User: The target is a bacterial phage gp6-like head-tail connector protein.

Target sequence: MAEPLTLTEVKEYLRIDGEEENALLTALLSAAISHSENYLQAPLPSETPTPVKQALLILIGHFYEQRMGEDIPNVVYVLLSPYRAHLW

Starting minibinder: SLSDEELEELAEELIELIRNGASYEELAALFRRYGIDEENDGDFRTAVAISFAAALTGDYRRPFEILRKSKTVSPRIKRLAEAILAR

Predicted complex (target, then binder):
């Protein structure tokens, strides 16, 4: 429950079989979480909402399939935006 | 394969590129100069993906720690992770 995504969920999204890339995918998930928390300026919600899970998956796919130096898809930030911290 | 000296040079250049927020193309070009290229597709994909994520997030040590601890990454990738983390 503390983990926002399982490695199985990541592999299903990317259509990856086998365990050869488990370390890579784990590292990319860690980076996706860090990037998302930087944008939110807060830890991820304790029970990860579906839009946040989708943003993480898109980020991981972006890192995993990066070609041509493309920017992170704007939809990542659209999905994360409702969860941004209101720091007062 | 990379000599120890070449690996240390690669690690130094990579850290500098990550610190400067290098583009995907700059990172890919670095790896290609050191022989990590599309002939070793899994190593290239791993190296570029992790480095690009590191350049964007500011948390480059943790991704490379995960690679160092892995039992399934190639020896070339593990050596790279060790070189990065030693610095």
């Amino acid at each position: 429950m503390a983990e926002p995504l399982t490695l199985t969920e990541v592999k299903e999204y990317l259509r990856i079989d086998g365990e050869e890339e488990n370390a890579l995918l784990t590292a990319l998930l860690s980076a996706a979480i860090s990037h998302s928390e930087n944008y939110l300026q807060a830890p991820l919600p304790s029970e990860t909402p579906t839009p946040v899970k989708q943003a993480l998956l898109i980020l991981i796919g972006h890192f995993y399939e990066q070609r041509m130096g493309e920017d992170i898809p704007n939809v990542v930030y659209v999905l994360l935006s409702p969860y941004r911290a209101h720091l007062w | 394969s990379l000599s120890d000296e070449e690996l240390e040079e690669l690690a130094e250049e990579l850290i500098e590129l990550i610190r400067n927020g290098a583009s995907y193309e700059e990172l890919a070009a670095l790896f290609r100069r050191y022989g990590i290229d599309e002939e070793n597709d899994g190593d290239f994909r791993t190296a570029v993906a992790i480095s690009f994520a590191a350049a964007l997030t500011g948390d480059y040590r943790r991704p490379f720690e995960i690679l160092r601890k892995s039992k399934t990454v190639s020896p070339r990738i593990k050596r790279l992770a060790e070189a990065i983390l030693a610095r």

Expert: Every structure and outcome discussed here is predicted, not measured.

User: What happens on changing binder Ile50 to His?

Expert: This is predicted to weaken binding greatly. Ile50, in the binder's third helix, nestles against target Leu24, Ala27 and Leu28, whereas the variant cannot be placed reliably. A polar ring probably suits that hydrophobic patch poorly.

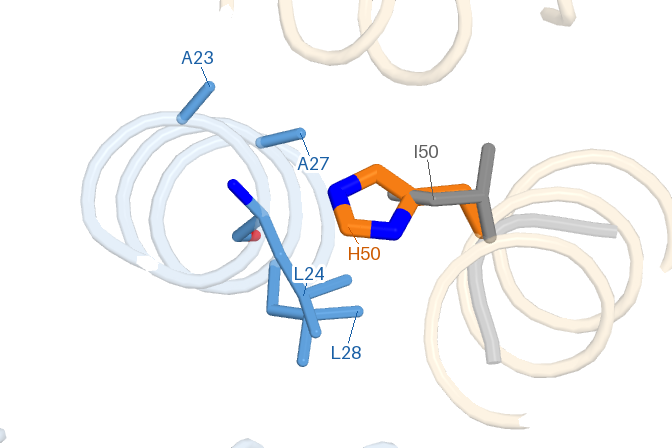
Ile50 to His, overlaid on the parent pose near target Leu24, Ala27 and Leu28, with the old side chain gray, the new orange and target residues blue. These views use one predicted model apiece and draw its polar contacts as dashes; the text follows the consensus of the predictions, so the two can differ.

User: And binder Leu67 to Tyr?

Expert: The variant ranks far worse. Leu67, in the fourth helix, rests against target Ala23, and with tyrosine the binding arrangement becomes uncertain. Ring size or the hydroxyl could be responsible.

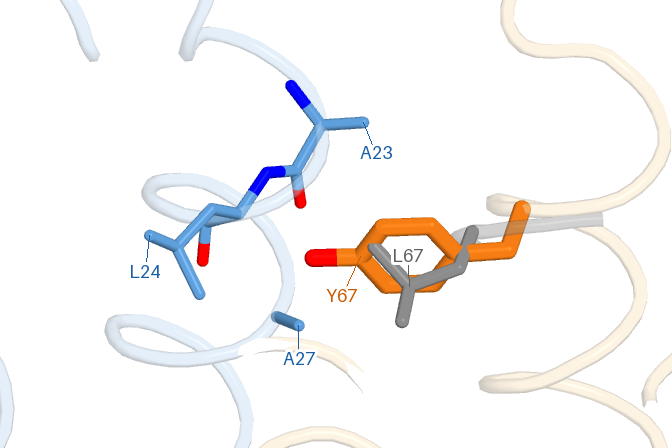
Leu67 to Tyr beside target Ala23, Leu24 and Ala27.

User: What about Leu67 to Phe?

Expert: It ranks about level, so Leu67 stays. Phenylalanine keeps the contact with target Ala23 and adds Leu24, while binder Ile50 loses its own contact with Leu24. Since a ring fits, tyrosine's problem is probably its hydroxyl.

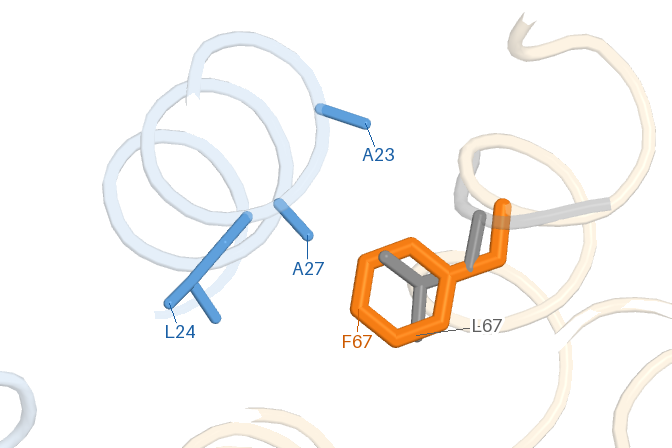
Leu67 to Phe beside target Ala23, Leu24 and Ala27.

User: How do Thr46 to Met and Ile66 to Met fare together?

Expert: They are predicted to destabilize the complex severely. In the parent sequence, Thr46 in the third helix grazes target Leu24, and Ile66 in the fourth lies against target Thr26 and Ala27. No dependable arrangement emerges with the methionines. Longer side chains may crowd these helices, but neither change is isolated.

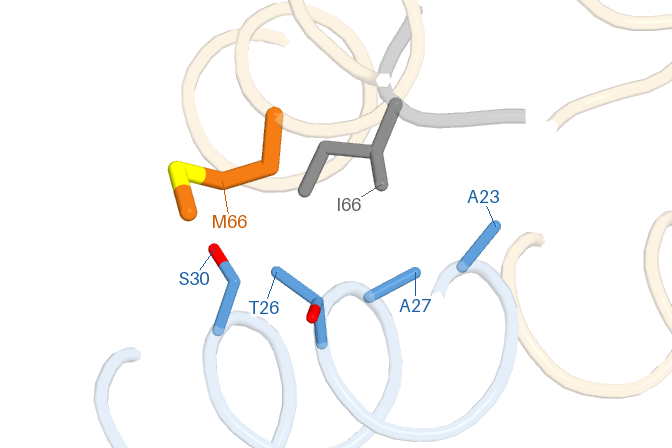
Ile66 to Met near target Thr26 and Ala27.

User: What does Val73 to Glu do?

Expert: The predicted effect is neutral, and the change is not kept. This binder loop residue skims target Ala23 as valine, and both Ala23 and Leu24 as glutamate. Its peripheral position probably lets the charge remain in water.

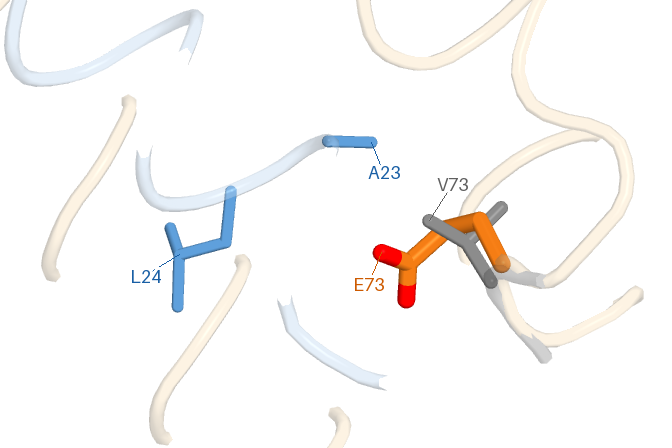
Val73 to Glu near target Ala23 and Leu24.

User: And Ile50 to Val with Ile66 to Asn?

Expert: The pair underperforms in silico, and its placement is uncertain. Both isoleucines normally meet the target helix around Ala27. Valine removes a carbon and asparagine adds polarity, so either could erode the hydrophobic contact.

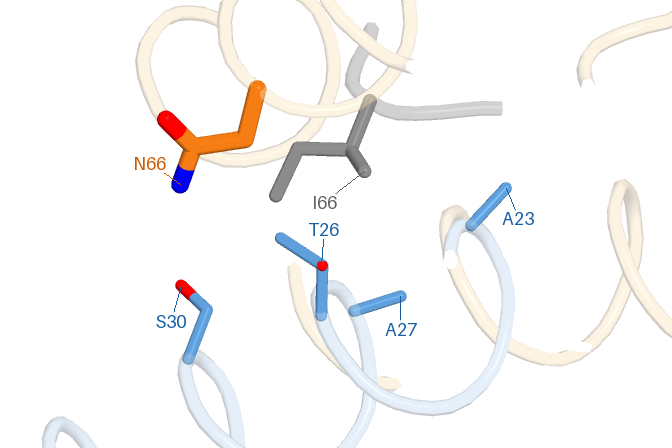
Ile66 to Asn near target Thr26 and Ala27.

User: What about Tyr24 to Ala with Arg45 to Tyr?

Expert: The predicted effect is strongly negative. Tyr24, in the binder's second helix, lies against target loop residues Gln66 and Met68, while Arg45, in the third, meets target Tyr64. The variant has no trustworthy placement. Losing a ring at one site or a charge at the other might explain it.

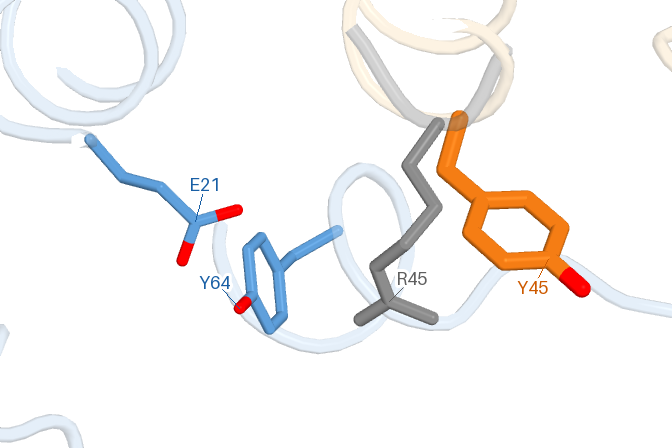
Arg45 to Tyr, overlaid on the parent pose near target Glu21 and Tyr64.

User: How about Asn40 to Ser with Phe52 to His?

Expert: This variant outperforms in silico and becomes the parent sequence. Binder loop position 40 makes no lasting target contact in either form. In the third helix, Phe52 only brushes target His62 and Phe63, whereas His52 settles against Phe63, although binder Ile50 loses contact with target Leu28. The smaller ring may fit better, but the serine could also contribute.

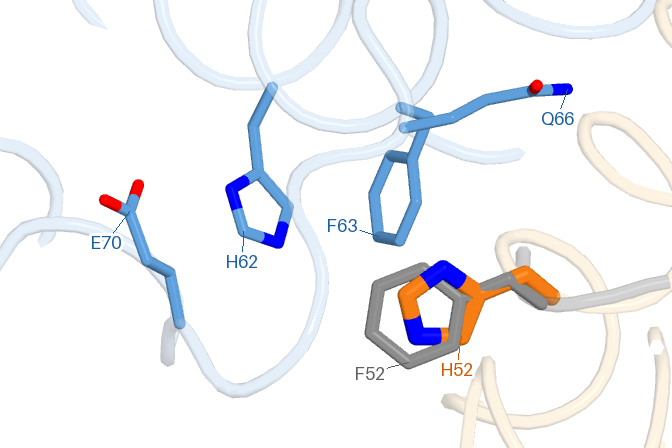
Phe52 to His near target His62 and Phe63.

User: What follows from Thr57 to Glu?

Expert: Binding is predicted to weaken sharply. Thr57, in the binder's third helix, tucks against target Ser34 and His35, and with glutamate the model finds no convincing fit. That spot may be too confined for a longer, charged side chain.

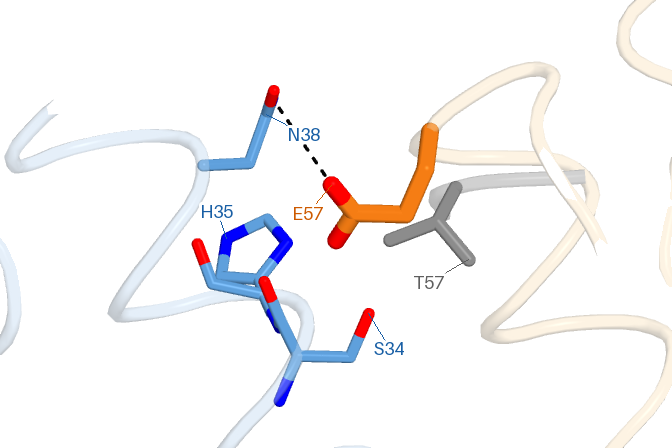
Thr57 to Glu near target Ser34, His35 and Asn38.

User: And Asp59 to Ala?

Expert: This is predicted to stabilize the complex and joins the parent sequence. Neither residue at this binder loop position holds a steady target contact, and binder Arg62 loses a hydrogen bond to target Ser34. The contacts do not explain the gain.

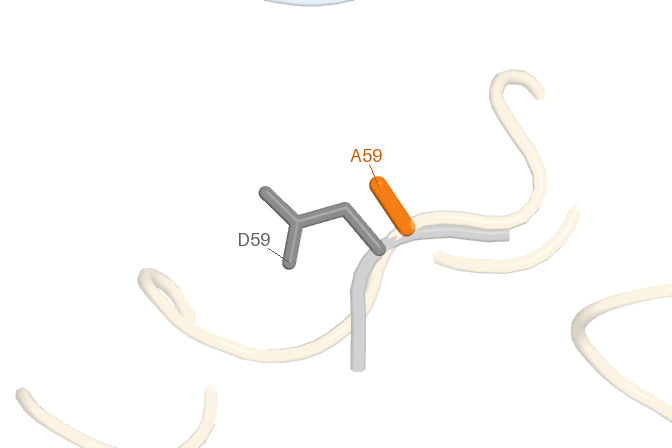
Asp59 to Ala, with no target residue close enough to show.

User: What about Tyr24 to Phe with Ile50 to Ala?

Expert: Together they rank much worse. Tyr24, against target Gln66 and Met68, loses its hydroxyl, while Ile50 loses most of the side chain that meets target Leu24, Ala27 and Leu28. The resulting placement is unreliable, and either loss could matter.

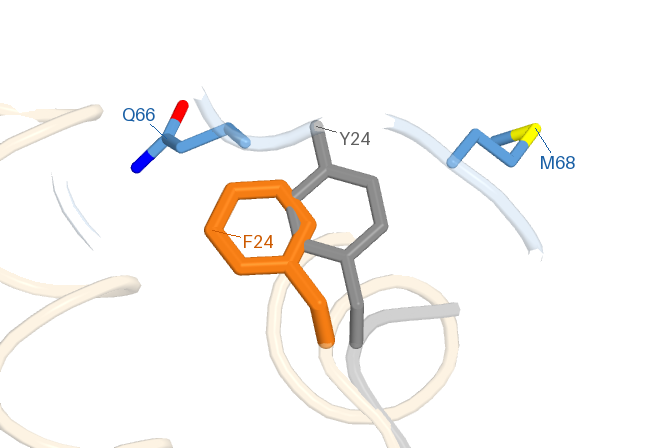
Tyr24 to Phe, overlaid on the parent pose near target Gln66 and Met68.

User: And Arg45 to Thr with Ile66 to Phe?

Expert: The variant underperforms badly in silico, with no clear binding arrangement. In the current parent sequence, Arg45 forms a salt bridge with target Glu21 and hydrogen-bonds to the backbone of target Tyr64, while its own backbone bonds to target Gln66. Threonine lacks that charge and reach, and phenylalanine may crowd target Thr26 and Ala27. Their effects cannot be separated.

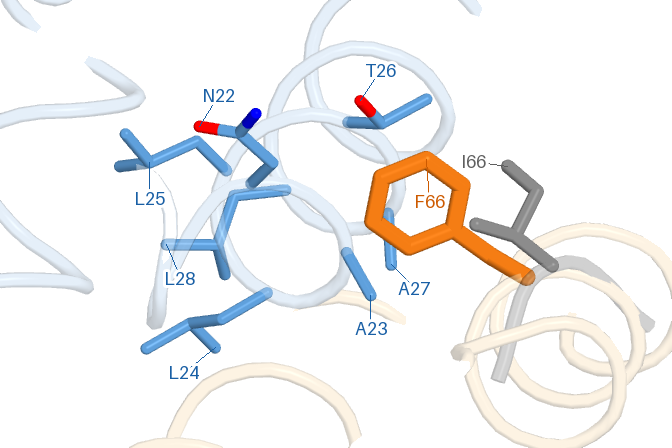
Ile66 to Phe, overlaid on the parent pose near target Ala23, Thr26 and Ala27.

User: How do Arg62 to Asn and Leu67 to Met compare?

Expert: The predicted effect is negligible, so neither is kept. In the fourth helix, Asn62 hydrogen-bonds to target Ser30, which arginine only grazes, and Met67 preserves the contact with target Ala23. Binder Glu25 loses its contact with target Met68, perhaps offsetting the new bond.

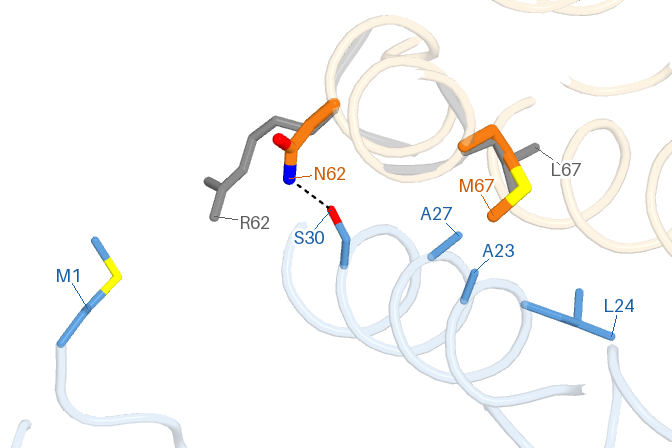
Arg62 to Asn and Leu67 to Met near target Ala23 and Ser30.

User: What about Val48 to Ile with Arg62 to Met?

Expert: These are predicted to destabilize the complex substantially. Position 48, in the third helix, loses its faint contact with target Gln66, while Met62 skims target Ser30 as arginine does. Binder Thr57 and Pro63 gain contacts with target Phe63 and Ala31, respectively. However, binder Glu25 loses its hydrogen bond to the backbone of target Gly69, and binder Arg45 loses those to target Tyr64 and Gln66. The extra packing apparently cannot replace these bonds.

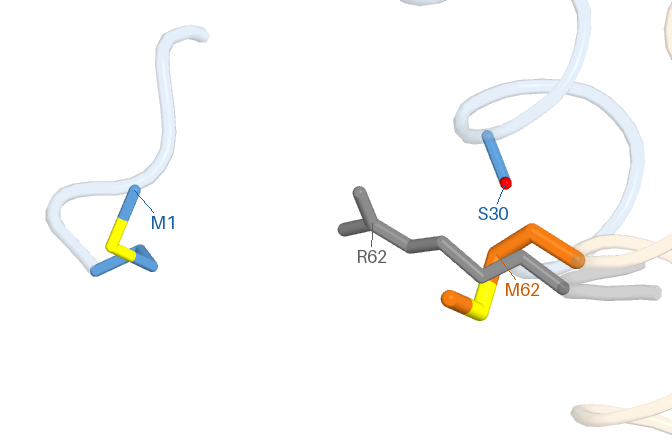
Arg62 to Met near target Met1 and Ser30.

User: And Tyr24 to Phe alone?

Expert: It ranks far worse. Phenylalanine still lies against target Gln66 and Met68, so the contacts offer no explanation. The hydroxyl seems to matter, and its removal could account for the earlier result with Ile50 to Ala.

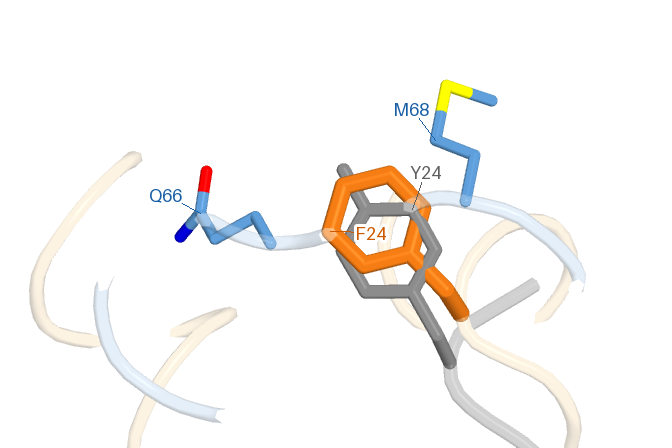
Tyr24 to Phe beside target Gln66 and Met68.

User: What about Ile50 to Val with Pro63 to Gln?

Expert: The pair is predicted to strengthen binding and is carried forward. Val50 keeps target Ala27 but gives up Leu24 and Leu28. In the fourth helix, Pro63 only brushes target Ala27, Ser30 and Ala31, whereas Gln63 sits against all three and hydrogen-bonds to Ser30. Glutamine's reach and amide plausibly help, though neither change is tested alone. Valine's tolerance here suggests that Asn66 is the likelier problem in its earlier pairing.

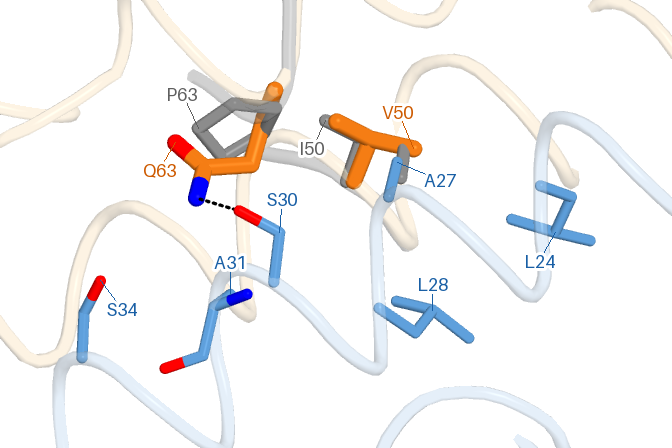
Ile50 to Val and Pro63 to Gln near target Ala27, Ser30 and Ala31.

User: Which design ranks highest overall?

Expert: That last variant ranks far better than the start and has a confidently predicted interface. It carries Asn40 to Ser, Ile50 to Val, Phe52 to His, Asp59 to Ala and Pro63 to Gln.

Final sequence: SLSDEELEELAEELIELIRNGASYEELAALFRRYGIDEESDGDFRTAVAVSHAAALTGAYRRQFEILRKSKTVSPRIKRLAEAILAR

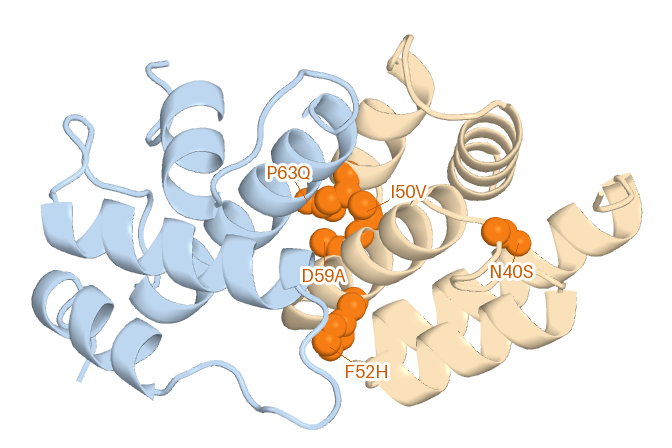
The final complex, with the target pale blue, the binder pale orange and changed side chains as orange spheres.

User: What does this target want from a binder?

Expert: Along the target helix around Ala23 and Ala27, the predictions favor hydrophobic side chains: valine or isoleucine at binder position 50, isoleucine at 66, and leucine, phenylalanine or methionine at 67. Farther along, they favor binder Gln63 bonding to target Ser30, and compact binder Thr57 against target Ser34 and His35. Binder His52, Ala53 and Leu56 cover target Phe63.

At the target loop from Gln66 to Gly69, they favor binder Tyr24 with its hydroxyl, plus the hydrogen bonds from binder Glu25 and Arg45. Away from the interface, Ala59 is preferred to aspartate.

The predictions disfavor binder His50, Glu57, Tyr67 and Phe24. Replacing Arg45 or Ile66 also looks risky, although that evidence comes only from paired changes.